How does a small helical protein hold on to a surface where lysines and arginines surround small polar residues and an exposed leucine? The target posing this problem is a transcriptional regulator of the Spx/MgsR family from Bacillota, and the binder has 80 residues. All structures and binding outcomes here are computational predictions, not measured results.

Target: MLNIYEYPTCSTCRKAKKLLTENNIEATYYNVKEKTPTVDEFKKIIETFDLPLKKLFNTSGLVYKELGLKDKLATLSLDDALKLLHENGMLIKRPLAFDFKNDILLLGYKEEVWEKALL

Starting binder: NPLIDGLKDIFLDAVKEGDSEAQMDTMYNMLDALDELNDDKITDKQLDDFDEDVEKSFNKFSNKEEFFKHHVAKFMRMVQ

Modelled complex:
């Protein structure tokens, strides 16, 4: 089952939801203001997909700027960085979609990438 | 508004660095903030149309600060 972490009003999240709905693709949607992936889930994403840590972050967002992460992220331990993502849903790159069973990871909406992975 | 001012600063930094992807990501974050601040007064259809206009116009503005200001002002007129 595809898990999607989003903000409902987020423009790219709405595009992703439209693609899935129009193609009858089932997914479980989580609002990042209410629920975020656990630190262990983030670790599994990084390890399974060989993902650079920075890719999980909304680097163009206000929380990223306010926390000074442009200068600090490289100095944080993995656990501390993932704890920041878990505790600050606005910090997570969105939409974040994954399904470990089917080896799917999608970060931010790019139509061609999402179509290739899901259609 | 401190949220909008902060996003403008992030956008202009992305312009200075020549990072088009970060410019568009910041623009989307700005639109999300504006929509939330205005209590979702516009429809999903209006948001989709606005997003497409933003995307199509990105390369039509040689001055990216004017691109940002243009679409912020346009959004604010739409929600009045």
């Amino acid at each position: 089952m595809l898990n999607i972490y989003e903000y409902p009003t987020c423009s790219t999240c709405r595009k992703a939801k439209k693609l899935l709905t129009e193609n009858n693709i089932e997914a479980t949607y989580y609002n990042v203001k209410e629920k975020t992936p656990t630190v262990d889930e983030f670790k599994k994403i990084i390890e399974t997909f060989d993902l650079p840590l920075k890719k999980l972050f909304n680097t163009s967002g206000l929380v990223y700027k306010e926390l000074g992460l442009k200068d600090k992220l490289a100095t944080l331990s993995l656990d501390d960085a993932l704890k920041l993502l878990h505790e600050n849903g606005m910090l997570i790159k969105r939409p974040l979609a994954f399904d470990f069973k089917n080896d799917i990871l999608l970060l931010g909406y790019k139509e061609e990438v999402w179509e290739k992975a899901l259609l | 508004n401190p949220l909008i001012d902060g996003l403008k600063d992030i956008f202009l930094d992305a312009v200075k660095e020549g990072d088009s992807e970060a410019q568009m990501d910041t623009m989307y974050n700005m639109l999300d903030a504006l929509d939330e601040l205005n209590d979702d007064k516009i429809t999903d259809k209006q948001l989709d149309d606005f997003d497409e206009d933003v995307e199509k116009s990105f390369n039509k503005f040689s001055n990216k600060e004017e691109f940002f200001k243009h679409h912020v002002a346009k959004f604010m007129r739409m929600v009045q």

Each design edits the best design so far. Edited residues belong to the binder, and the partners they touch belong to the target.

On helix 3, D51 hydrogen-bonds to target S11 and E55 forms a salt bridge with K15. What do D51T and E55D do? By the model, binding is about as likely as before, so the start stays. T51 only grazes S11 and K15, while D55 keeps the bridge, suggesting that the hydrogen bond is dispensable.

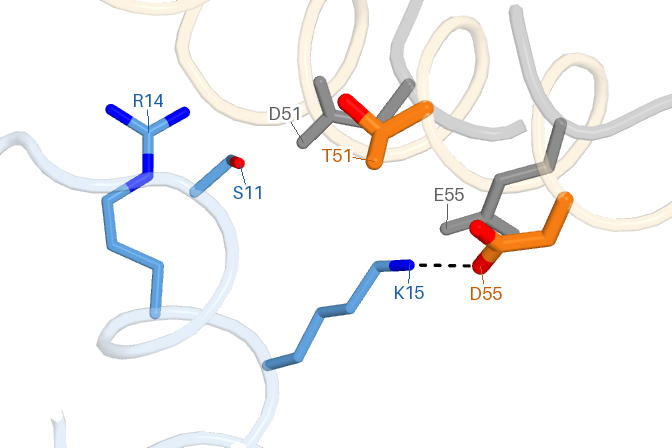
D51T and E55D beside target S11, R14 and K15, with old side chains gray, new ones orange and target residues blue. Here and below, any dashes link polar atoms that lie close in one sampled model; the discussion ignores those that don't recur across predictions.

Binder Y28, on helix 2, rests against S11 and T12 and hydrogen-bonds to K15. How does Y28H fare? The predicted chance of binding holds level, and tyrosine stays. H28 keeps only T12, but gains elsewhere, including a bridge from binder D51 to K15, may compensate.

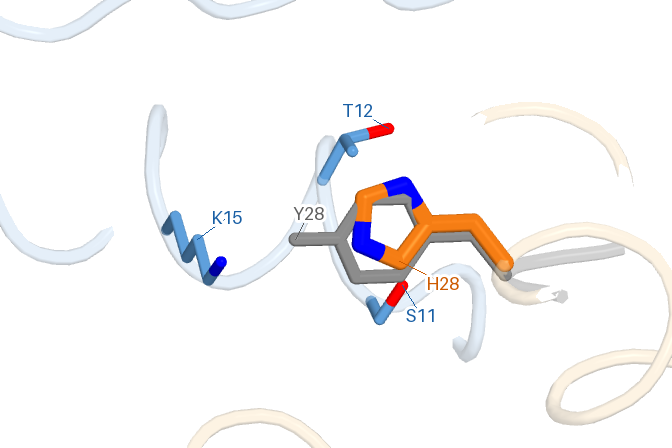
Y28H with target S11, T12 and K15.

On helix 1, L7 just brushes target S60 and L62. What follows from L7Y? This design is far more likely to bind, by the model, and becomes the best design so far. The ring lies against G61 and L62, probably covering surface that leucine reaches poorly, since glycine leaves the backbone open to a flat side chain.

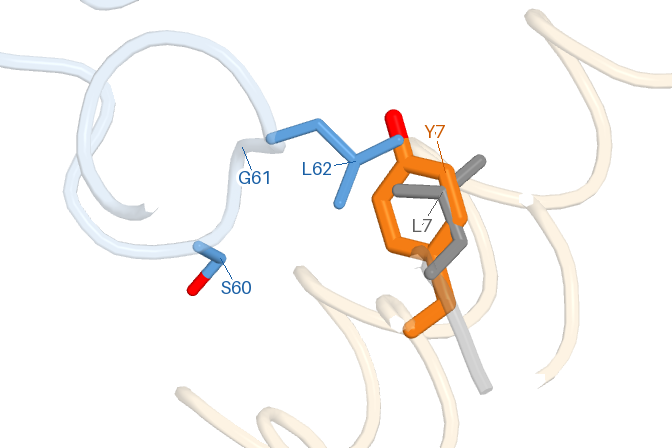
L7Y with target S60, G61 and L62.

What if D9V changes a helix 1 residue that grazes K65, while L47A changes a helix 3 residue lying against R14? The model finds binding less likely, and neither edit is kept. V9 leans on K65, but A47 hardly reaches R14. Either the lost negative charge or the lost packing could be responsible.

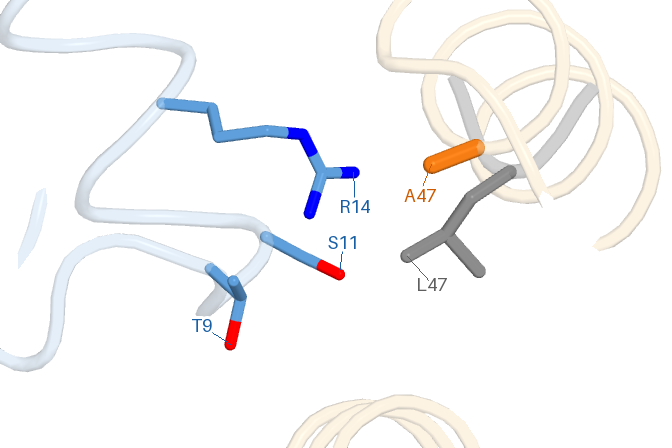
L47A with target T9, S11 and R14.

On helix 1, L3 lightly touches target L62, and D13 does the same to K70. What comes of L3Y with D13Y? Binding is far less likely, by the model. Y3 settles on L62, Y13 stays marginal, and binder E17 loses its bridge to K70, which may account for part of the drop.

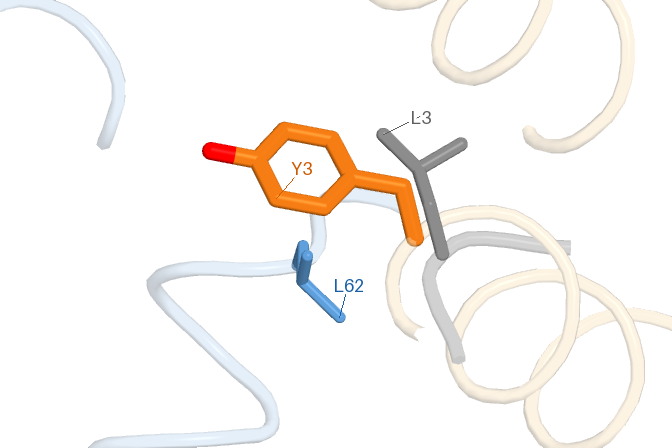
L3Y with target L62.

Binder E17 on helix 1 pairs with K70, and A22 on helix 2 skims S60. How do E17R and A22T compare? The model makes this design far less likely to bind. T22 still skims S60, while R17 puts positive charge beside K70. Repulsion is a plausible cause, even though binder D13 now bridges to that lysine.

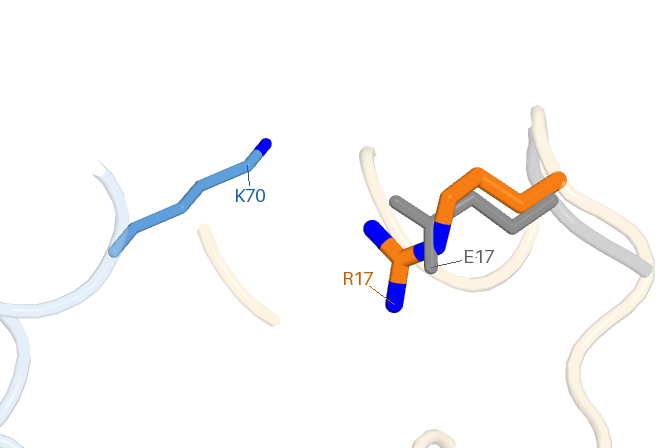
E17R with target K70.

Binder I10 on helix 1 nestles among S60, L62 and K65, and L47 lies against R14. What do I10Y and L47K bring? In the prediction, binding becomes far less likely. Y10 trades L62 for T59, hydrogen-bonding to its backbone, and binder Y7 leaves G61. K47 sits near the similarly charged R14, so crowding and repulsion may both contribute.

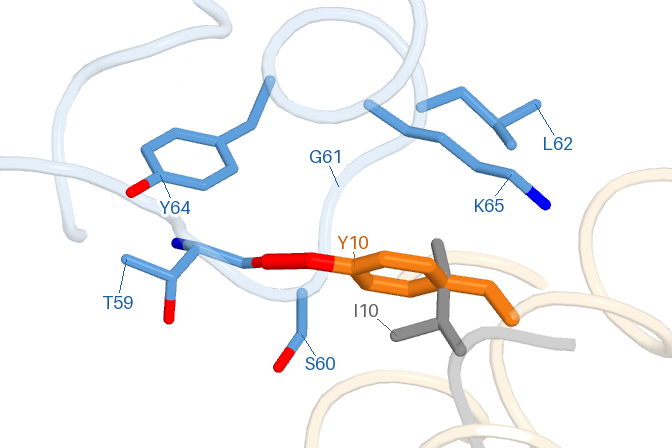
I10Y with target T59, S60, G61, L62, Y64 and K65.

Binder E21 on helix 2 bridges to K110, and D48 on helix 3 to R14. What happens with E21V and D48Y? The design is less likely to bind, by the model. V21 has no lasting partner, and Y48 lies against K15 and K18. The new contacts apparently do not repay the two lost bridges.

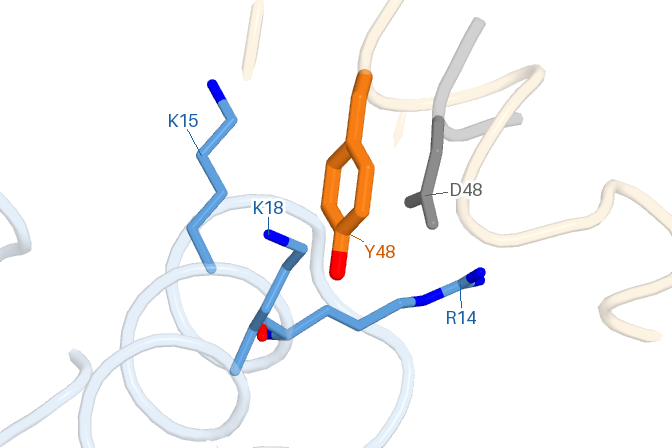
D48Y with target R14, K15 and K18.

Binder I10 touches S60, L62 and K65, while D51 engages S11 and R14. Where do I10Q and D51N lead? By the model, to a design far less likely to bind. It cannot be placed reliably on the target, so its contacts are unknown. Since position 51 tolerates threonine, a polar group at position 10 is the likelier cause.

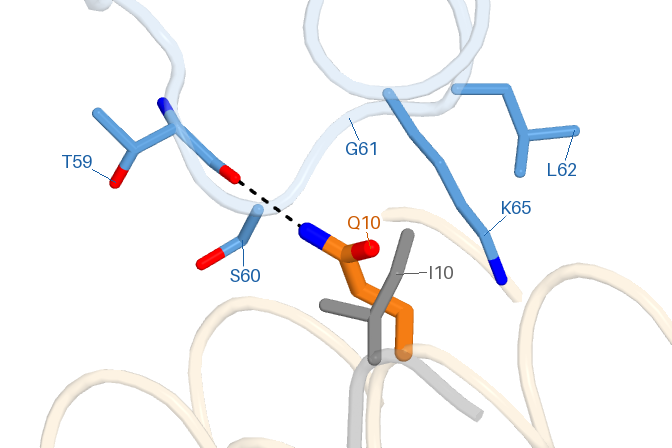
I10Q with target T59, S60, G61, L62 and K65.

Neither D35 on helix 2 nor D39 in the following loop keeps a steady hold on the target. What do D35F and D39Q change? The model rates binding more likely, and both edits carry forward. F35 rests on T9, which Q39 only brushes. Covering the threonine's methyl group may help, though the edits are not tested separately.

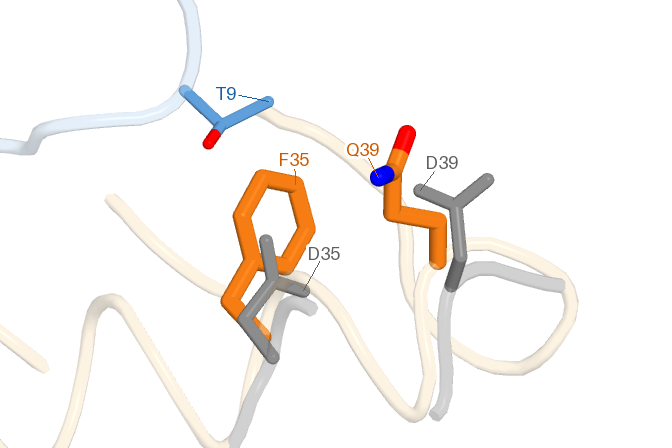
D35F and D39Q with target T9.

Binder L3 sits at the fringe of target L62. What is the effect of L3I? Predicted binding is about equally likely, and leucine remains. Isoleucine makes the same glancing contact, so its different branching probably has little to act on.

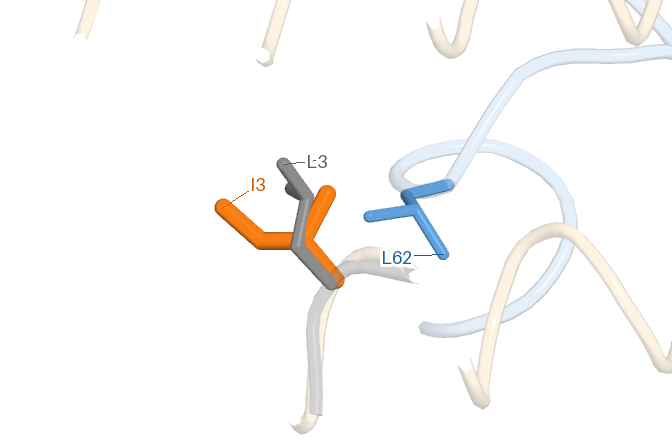
L3I with target L62.

On helix 2, D32 touches target C10, hydrogen-bonds to the backbone and side chain of S11, and bridges to R94; binder E55 pairs with K15. What about D32S with E55L? The model sees little change in the chance of binding, and neither is adopted. L55 loses contact, while S32 touches target Y7 and C10 and hydrogen-bonds through its backbone to T9. These contacts, plus a bond from binder N29 to R94, may offset the losses.

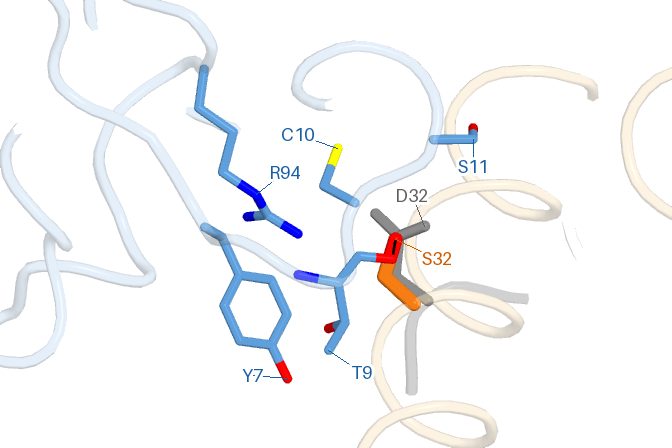
D32S with target Y7, T9, C10, S11 and R94.

Binder Y7 covers G61 and L62. How does Y7L fare in the present background? Binding is less likely, by the model, so tyrosine stays. Leucine holds L62 but not G61, supporting the idea that the ring's broader coverage matters.

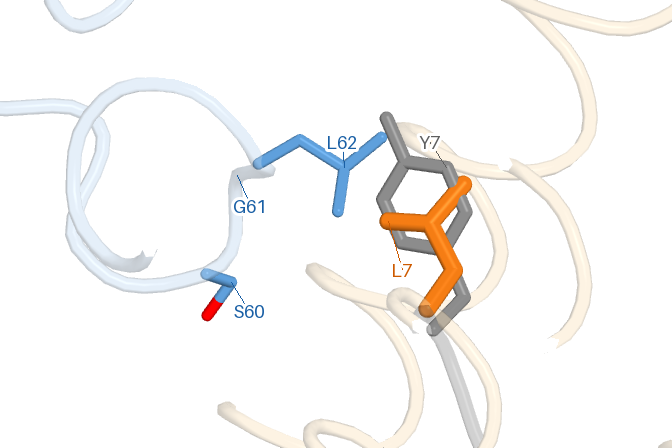
Y7L with target S60, G61 and L62.

What does E17K alone do, where the glutamate pairs with K70? The model judges the design less likely to bind. Two lysines now sit close together, so attraction presumably turns to repulsion, as with arginine at this position.

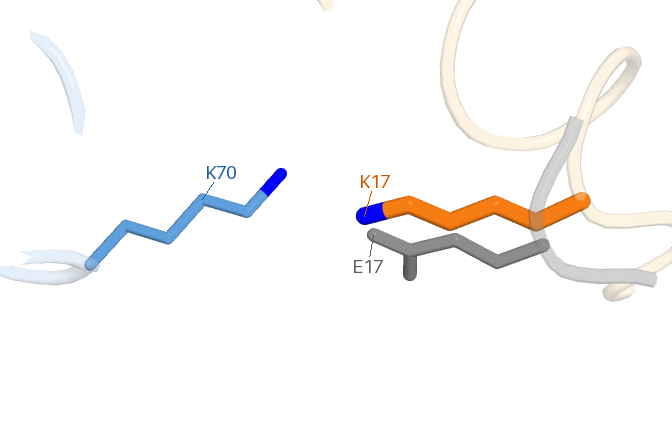
E17K with target K70.

On helix 3, D44 now only grazes target R14, and D51 hydrogen-bonds to S11. What results from D44A and D51L? This design is more likely to bind, by the model, and becomes the best design so far. Both new side chains scarcely meet the target. Elsewhere, binder D9 gains a bridge to K65 and N29 a bond to R94, while D32 loses its R94 bridge. These mixed shifts do not clearly explain the gain.

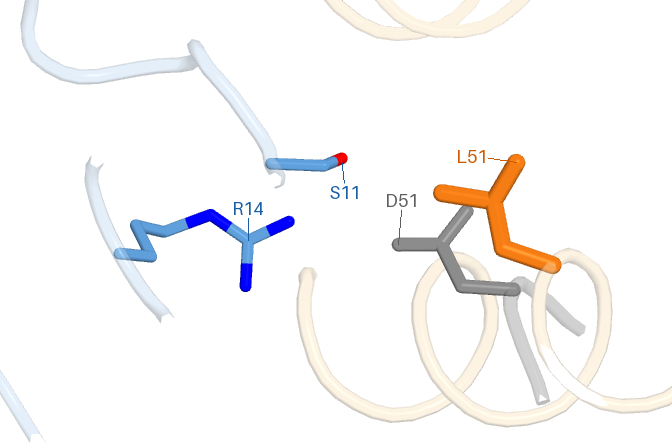
D51L with target S11 and R14.

Binder A44 hardly reaches R14. What does A44L do? Binding stays about as likely in the model, and alanine is retained. Leucine does lie against R14, but that extra contact seems to be worth little.

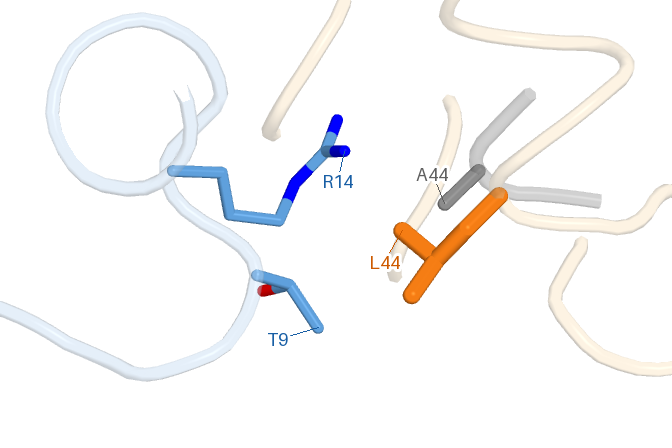
A44L with target T9 and R14.

Binder I10 sits among S60, L62 and K65, and D32 touches C10 and bonds to S11. How do I10S and D32L turn out? The model finds this design far less likely to bind and offers no dependable placement. Serine probably gives up nonpolar packing, and leucine's side chain cannot accept hydrogen bonds, but their shares cannot be separated.

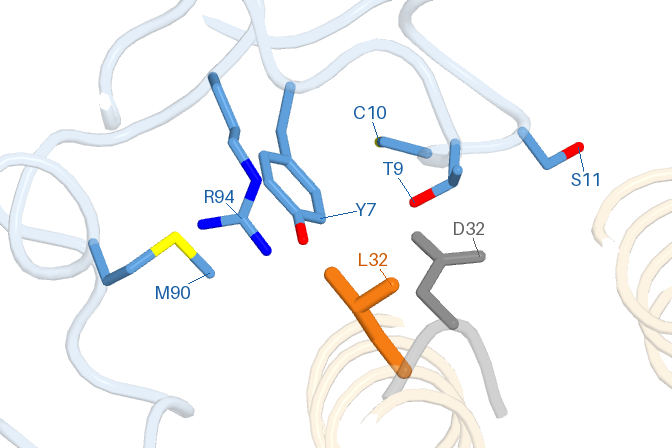
D32L with target Y7, T9, C10, S11, M90 and R94.

With binder E21 bridging to K110 and D32 holding C10 and S11, what do E21L and D32Q produce? Binding is far less likely, by the model. L21 has no steady partner, and Q32 keeps C10 and the S11 backbone but loses the bond to its hydroxyl. Removing two acids near a positive surface may be costly, as may the extra length at position 32.

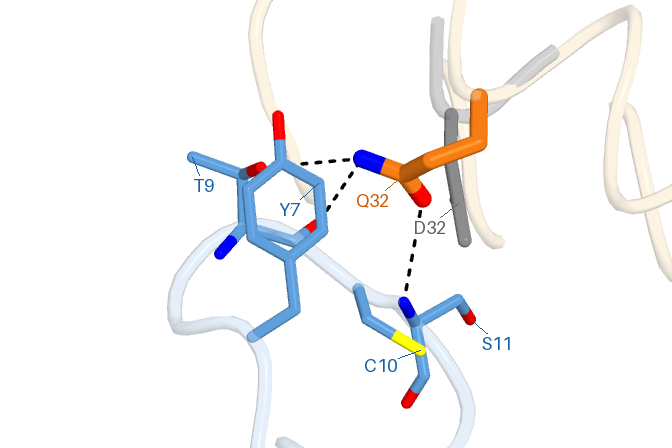
D32Q with target Y7, T9, C10 and S11.

The best design overall carries L7Y, D35F, D39Q, D44A and D51L. By the model, it is far more likely to bind than the start, and its interface is predicted with confidence.

Final binder: NPLIDGYKDIFLDAVKEGDSEAQMDTMYNMLDALFELNQDKITAKQLDDFLEDVEKSFNKFSNKEEFFKHHVAKFMRMVQ

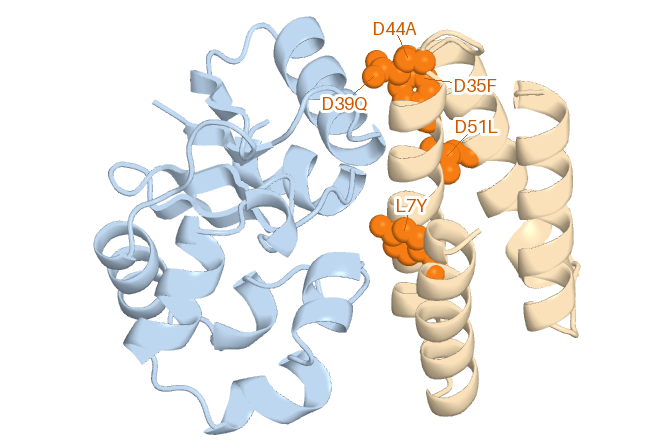
The final complex, with the target pale blue, the binder pale orange and side chains that differ from the start as orange spheres.

The predictions favor a binder with tyrosine at position 7 over target G61 and L62, and a compact nonpolar residue, here isoleucine, at 10. Around these, acids meet the target's positive charges: binder E17 with K70 has the clearest support, while evidence for E21 with K110 and D48 with R14 comes from paired edits. Position 32 appears to suit a small polar residue, aspartate or serine, beside target C10. The model also favors F35 over target T9 together with Q39, and A44 together with L51, so not every acid is needed.

The clearest things to avoid are positive charge at binder position 17 and a return to leucine at 7. Paired edits also caution against tyrosine or polar residues at 10, alanine or lysine at 47, larger side chains at 32, and tyrosines at both 3 and 13.